# Mutating a nanobody against a DUF406 domain-containing protein

The target was a DUF406 domain-containing protein from Vibrionaceae.

Target sequence: MTIEKEEYQVCDACGVSAEMGFIIKENDDTADVKVFANGKDALEIELSNYLALAKEVNANYKVETTPVNADSTELTARIQFECSAEKLIFELRSRSLAK

Starting nanobody, numbered sequentially along the chain: EVQLVESGGGLVQPGRSLTLSCAASGFDVDVYNMGWYRQAPGKQRELVAAITLLKTIYIDSVRGRFTISRDNAKNSIYLQMNSLRPEDTALYYCARARFSGNGGSIVDYWGQGTQVTVSS

Here is the predicted structure of the unmutated complex.
Amino acid sequence: MTIEKEEYQVCDACGVSAEMGFIIKENDDTADVKVFANGKDALEIELSNYLALAKEVNANYKVETTPVNADSTELTARIQFECSAEKLIFELRSRSLAK
Amino acid sequence: EVQLVESGGGLVQPGRSLTLSCAASGFDVDVYNMGWYRQAPGKQRELVAAITLLKTIYIDSVRGRFTISRDNAKNSIYLQMNSLRPEDTALYYCARARFSGNGGSIVDYWGQGTQVTVSS
């Protein structure tokens, strides 16, 4: 079974959201991610798995993180997509990383 | 179809250099976290170096001698190996993987491997 990249294309997912006629709240395109590890380097390694998934969904994602240093044990990231459908795809696919 | 094809291995004398190449197809190397692993005879496969979207990772025995890099135009990753030692002798694999901050990894796709032999 071959999985092709077009099933991840942003435009189709965004179009589906708009066609449903929902009133989409402004924050519906942003996913919150929290990762845990000891120190900045380890936290960034954990985050990079989520960023790879995000880039697969939409290469133009935006990300902001809480500041981290060598003593940090937690990092929170906000990943902004172009629409709520992209956010939902990301959240569904990223569940394997959290568990 | 995802494929990873390694090349550049060979027999070299201690102290010399080699560059390994891994050509990827079926995905873009700049989207995923990638790594080089090696397996010496009778040992388990071990991570050597990784390149993630945020940082590079090296095991202690190669830090300062090996450099991992990515060339998006050629859809390839590389391992520059300097100051080679006999203990670097192994089959080297390219991989697409997910890395843990605790040092573990889950490999999604492996290459076929390229042999590096360091011997006088």

All structures and binding changes described here were predicted by a model, not measured.

## Y32A/F99L

Y32A/F99L was expected to reduce affinity relative to the starting nanobody, which remained the parent sequence. In CDR1, Y32 had rested against target E56 and hydrogen-bonded to it, whereas alanine made no lasting contact. In CDR3, leucine kept the backbone hydrogen bond from F99 to target N49. The missing tyrosine was therefore the likelier cause, and a new salt bridge from binder R96 to target E56 apparently did not compensate.

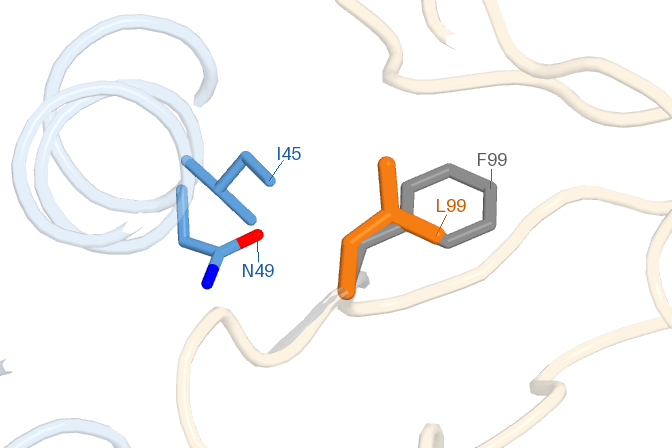
F99L near target I45 and N49, with the old side chain in gray, the new one in orange and target residues in blue. In every panel, a dashed line is a polar contact in that particular model; only those that persist from model to model count as bonds in the text.

## T52E/L54Q

The CDR2 pair T52E/L54Q was expected to reduce affinity sharply. T52 had only grazed target S48, while L54 had nestled among target E44, L47, S48 and L51. The mutant could not be placed reliably, but it plausibly suffered from putting a polar amide against target leucines and adding negative charge near an acidic stretch of helix.

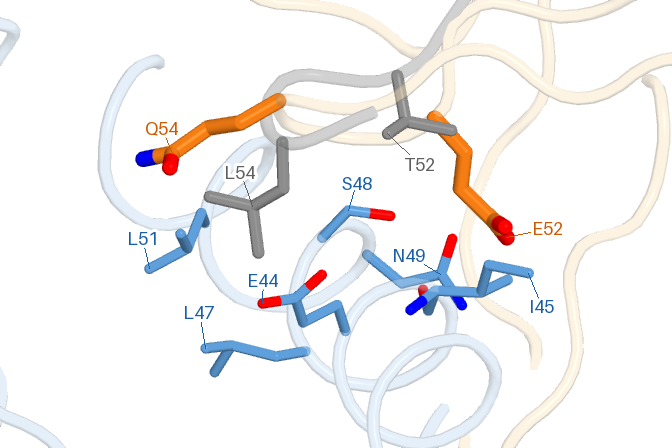
T52E/L54Q laid onto the parent's pose, with target E44, L47, S48 and L51.

## D30Q/K55V

Lower affinity was predicted for D30Q/K55V. In CDR1, D30 had formed a salt bridge and a backbone hydrogen bond with target K55. The binder's own K55, in CDR2, had paired with target D41 and E44. Neutral replacements could not supply those charge pairs, a reasonable explanation even though the mutant's binding geometry was uncertain.

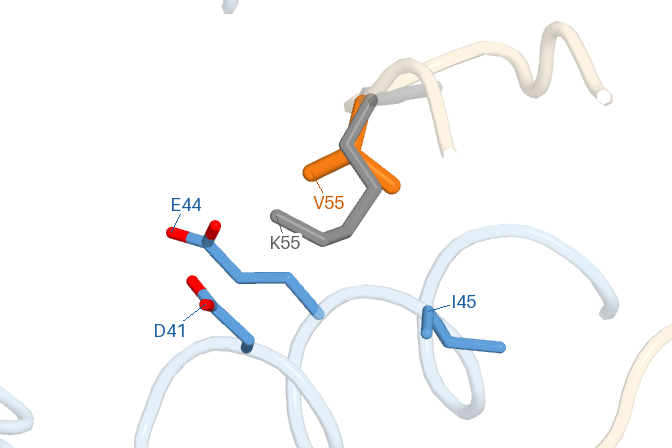
Binder K55V beside target D41, E44 and I45.

## K55R/S100N

K55R/S100N was also expected to reduce affinity. Arginine preserved the positive charge that had faced target D41 and E44, and asparagine could in principle have replaced the hydrogen bond from CDR3 residue S100 to target E46. No dependable structure emerged to explain the loss, but similar chemistry had not been enough.

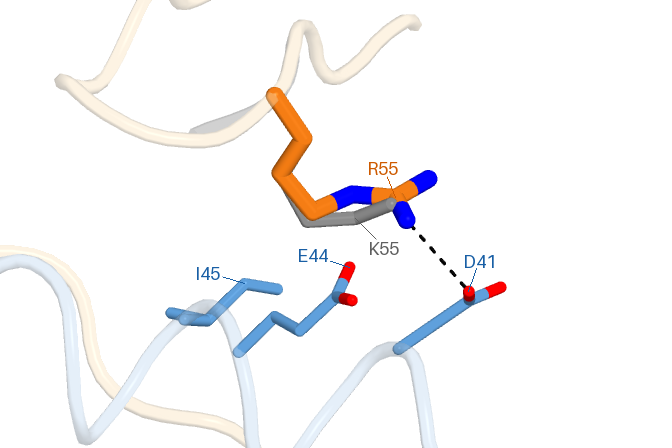
Binder K55R with target D41, E44 and I45.

## L53F/K55R

Combining L53F with K55R reduced predicted affinity. In CDR2, phenylalanine kept the leucine's contacts with target L51 and A52 and also reached target S48 and K55. Arginine retained the salt bridges to target D41 and E44. Around target S48, binder T52 and the L54 backbone gained hydrogen bonds, while N33 lost one and L54 lost its packing there. These exchanges did not clearly explain the result.

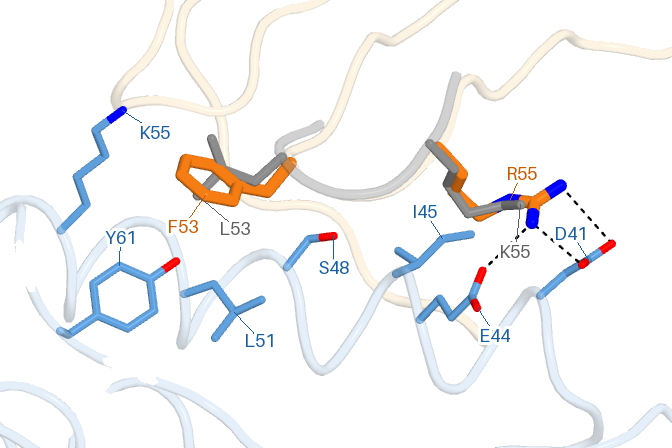
L53F/K55R among target D41, E44, S48, L51 and K55.

## T52Y/G101R

A large reduction in affinity was expected from T52Y/G101R. The backbone of G101, in CDR3, had hydrogen-bonded to target E46, and T52 had sat just within reach of target S48. The mutant had no trustworthy placement. Both replacements were much bulkier, so crowding was a possible cause, as was the loss of a loop shape accessible to glycine.

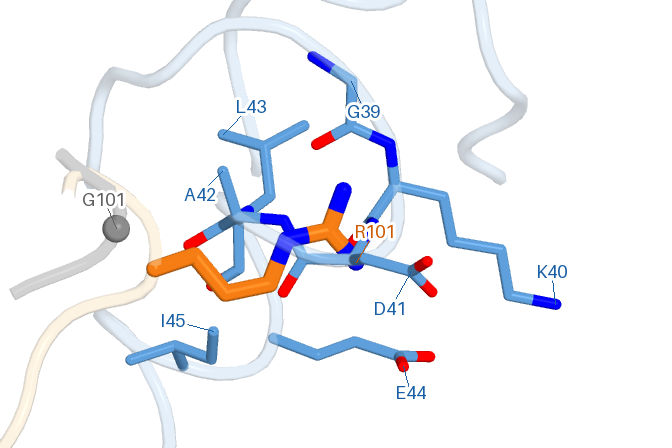
G101R laid onto the parent's pose, alongside target residues G39 through I45.

## F27W/L53D

F27W/L53D was expected to enhance affinity and became the parent sequence. Binder position 53 traded nonpolar contact with target L51 and A52 for a salt bridge to target K55, while binder N33 lost some of its hold on target S48. In CDR1, neither phenylalanine nor tryptophan at position 27 touched the target consistently. The charge pair offered the most direct explanation, although tryptophan might have helped by shaping its loop.

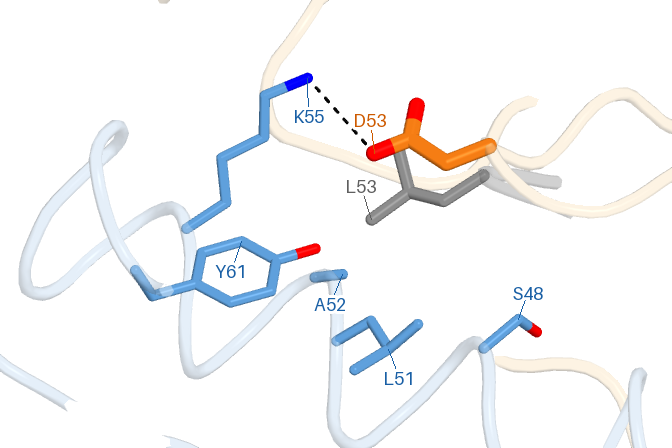
L53D near target S48, L51, A52 and K55.

## K55Y/F99L

Against this new parent sequence, K55Y/F99L was expected to reduce affinity greatly. Tyrosine lay against target E44 and L47 but could not reproduce the lysine's salt bridges to D41 and E44. Binder L99 again kept the backbone bond to target N49. Elsewhere, binder V31 and Y32 let go of target E56. These losses seemed to outweigh new hydrogen bonds from binder T52 and D53 to target S48 and Y61, respectively.

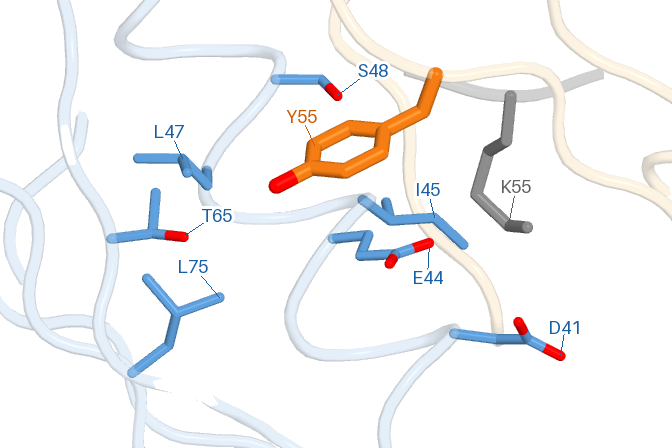
Binder K55Y with target D41, E44, I45 and L47.

## D53R/T56I

Predicted affinity was enhanced by D53R/T56I, which was carried forward with W27 as the parent sequence. Arginine gave up the aspartate's salt bridge to target K55, formed one with target E6, and lay along target S48, L51 and A52. Its long side chain thus combined packing with charge pairing, though close to the like charge of target K55.

Also in CDR2, isoleucine met target I3, where threonine had made no stable contact. Engaging the target's N-terminal loop plausibly drove the gain, but neither mutation could be credited alone.

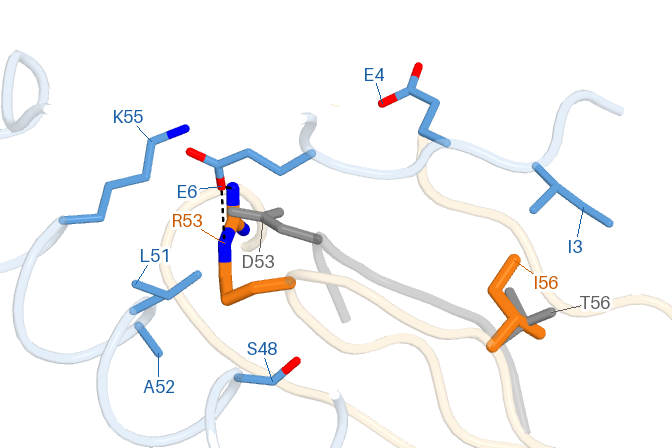
D53R/T56I with the previous binder laid onto the new pose, showing target I3, E6, S48, L51, A52 and K55.

## W27F/I56T

W27F/I56T was expected to reduce affinity substantially. It restored the starting residues at both positions while keeping R53. Threonine lost the contact with target I3, position 27 still had no steady partner, and binder S100 gained a hydrogen bond to target K99. R53 alone therefore could not sustain the parent's predicted affinity. The nonpolar contact of I56 probably mattered, although an indirect role for W27 remained possible.

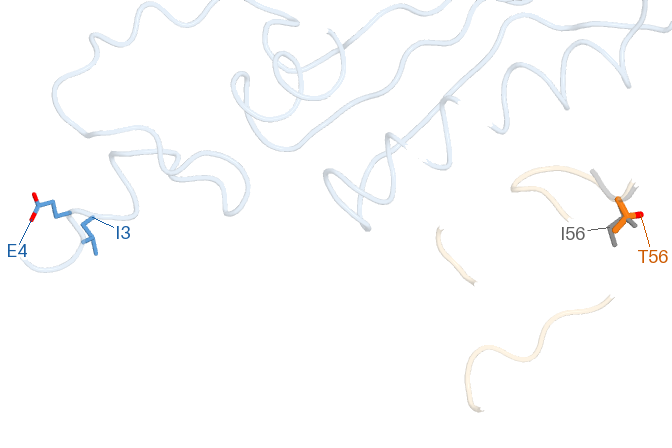
I56T beside target I3 and E4.

## T52M/L54Q

For T52M/L54Q, the prediction was a steep reduction in affinity. Methionine touched target I45 and S48 but sacrificed the threonine's hydrogen bond to S48. In the parent sequence, L54 had fitted among target E6, Y8, E44, L47 and L51, and glutamine kept only L51. That shrinkage suggested that a polar amide was a poor substitute for a branched hydrocarbon between the target's loop and helix.

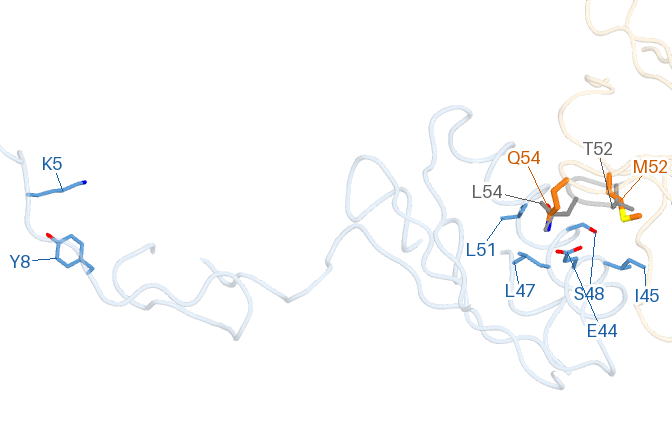
T52M/L54Q among target Y8, E44, I45, L47, S48 and L51.

## R53M/K55L

The mutant R53M/K55L was expected to have reduced affinity. Methionine preserved the contacts with target S48, L51 and A52, and leucine settled against target I3, K5, E44 and I45. However, the salt bridges to target E6, D41 and E44 disappeared. Nonpolar contact apparently could not replace charge pairing on this acidic surface, even with the like charge near target K55 removed.

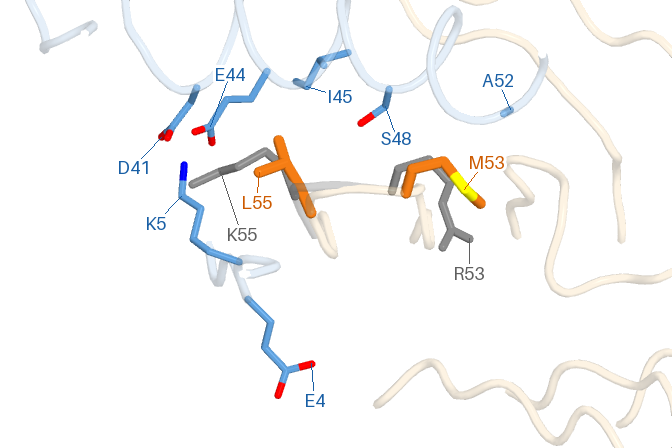
R53M/K55L with target K5, D41, E44, I45, S48 and A52.

## L54V/I56L

L54V/I56L was expected to reduce affinity as well. The shorter valine touched target E44 and S48 but no longer reached E6, Y8, L47 or L51. Leucine at binder position 56 lost target I3, and the hydrogen bonds from binder positions 52 and 54 to target S48 vanished. Because both mutations preserved hydrophobic character, side-chain length and branching appeared to matter too.

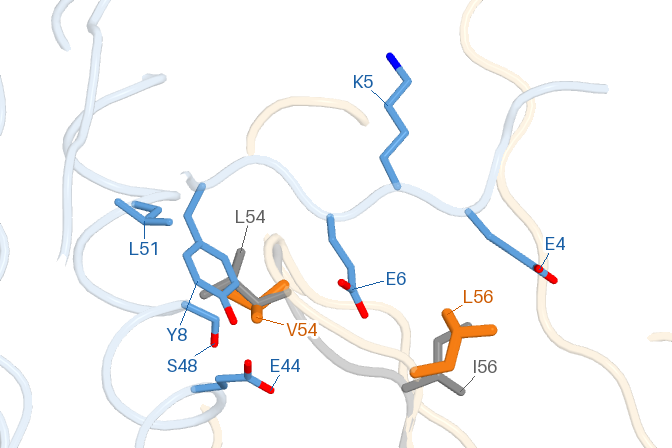
L54V/I56L near target E6, Y8, E44, S48 and L51.

## V31R/S100Y

Predicted affinity fell markedly with V31R/S100Y. In CDR1, valine had leaned on target K55 and E56, whereas arginine contacted only the positively charged K55. In CDR3, tyrosine lay against target E46 and K99 but lacked the serine's hydrogen bond to E46. Charge repulsion, the missing bond or both could have been responsible.

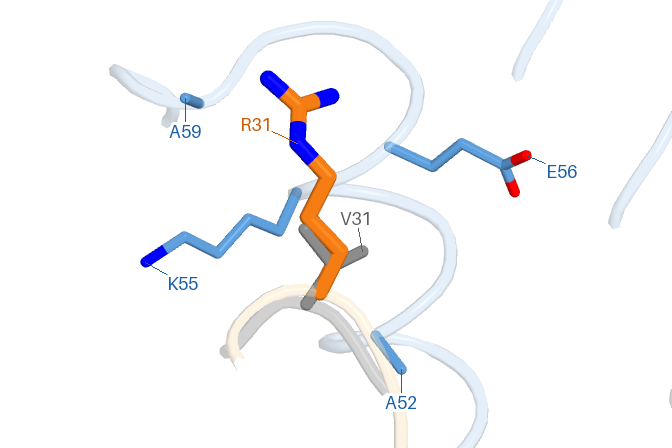
V31R beside target A52, K55, E56 and A59.

## L54Q/Y58Q

L54Q/Y58Q was expected to reduce affinity severely. L54 had been surrounded by target residues, while Y58, also in CDR2, had made no persistent contact. The mutant's contacts could not be assigned with confidence. Every mutant containing L54Q had fared much worse than its parent, which pointed to the lost leucine, although that mutation was never tested alone.

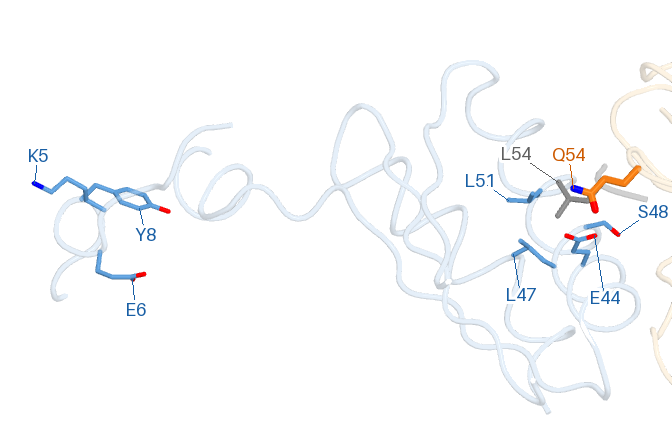
L54Q with target E6, Y8, E44, L47 and L51.

## D30E/N33S

The CDR1 mutations D30E/N33S were expected to reduce affinity strongly, leaving the parent sequence unchanged. Glutamate kept the negative charge but only brushed target K55, losing the salt bridge. N33 had hydrogen-bonded to target N49 and the backbone of target S48, and the shorter serine held neither. Binder R98 also lost contact with N49. These polar interactions seemed to depend on precise reach.

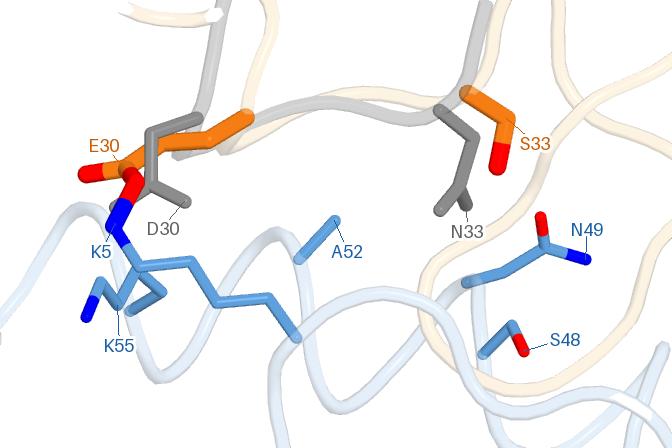
D30E/N33S near target S48, N49, A52 and K55.

## F27W/L53R/T56I

The best design overall carried F27W/L53R/T56I, with position 53 having passed through aspartate. Together, these mutations were expected to enhance affinity greatly over the starting nanobody, and the interface was modelled with confidence.

Final sequence: EVQLVESGGGLVQPGRSLTLSCAASGWDVDVYNMGWYRQAPGKQRELVAAITRLKIIYIDSVRGRFTISRDNAKNSIYLQMNSLRPEDTALYYCARARFSGNGGSIVDYWGQGTQVTVSS

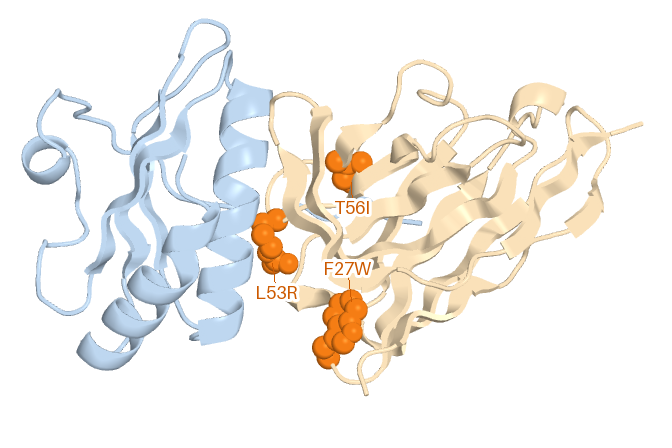
The whole final complex, with the target in pale blue, the binder in pale orange and side chains that differ from the start as orange spheres.

## What the predictions favored

Because mutations came in pairs, preferences at single positions remained inferences. CDR2 carried much of the interface. The predictions favored leucine at binder position 54, between the target's loop and helix, and isoleucine at 56, against target I3. They also favored arginine at 53, reaching target E6, and lysine at 55, facing target D41 and E44. A small hydroxyl-bearing threonine at 52 suited target S48.

In CDR1, the preferred design kept D30 and V31 against target K55, Y32 against target E56, and N33 against target S48 and N49. W27 stayed despite having no clear interface role. In CDR3, the small residues S100 and G101 supplied hydrogen bonds to target E46.

The predictions argued against extra bulk at binder positions 31, 52, 100 and 101, a polar or shorter residue at 54, and trimming Y32 or N33. They also disfavored trading salt bridges for nonpolar contact. Even the conservative mutations D30E, K55R and I56L appeared only in mutants with lower predicted affinity, suggesting that this target called for matching side-chain shape and reach as well as chemistry.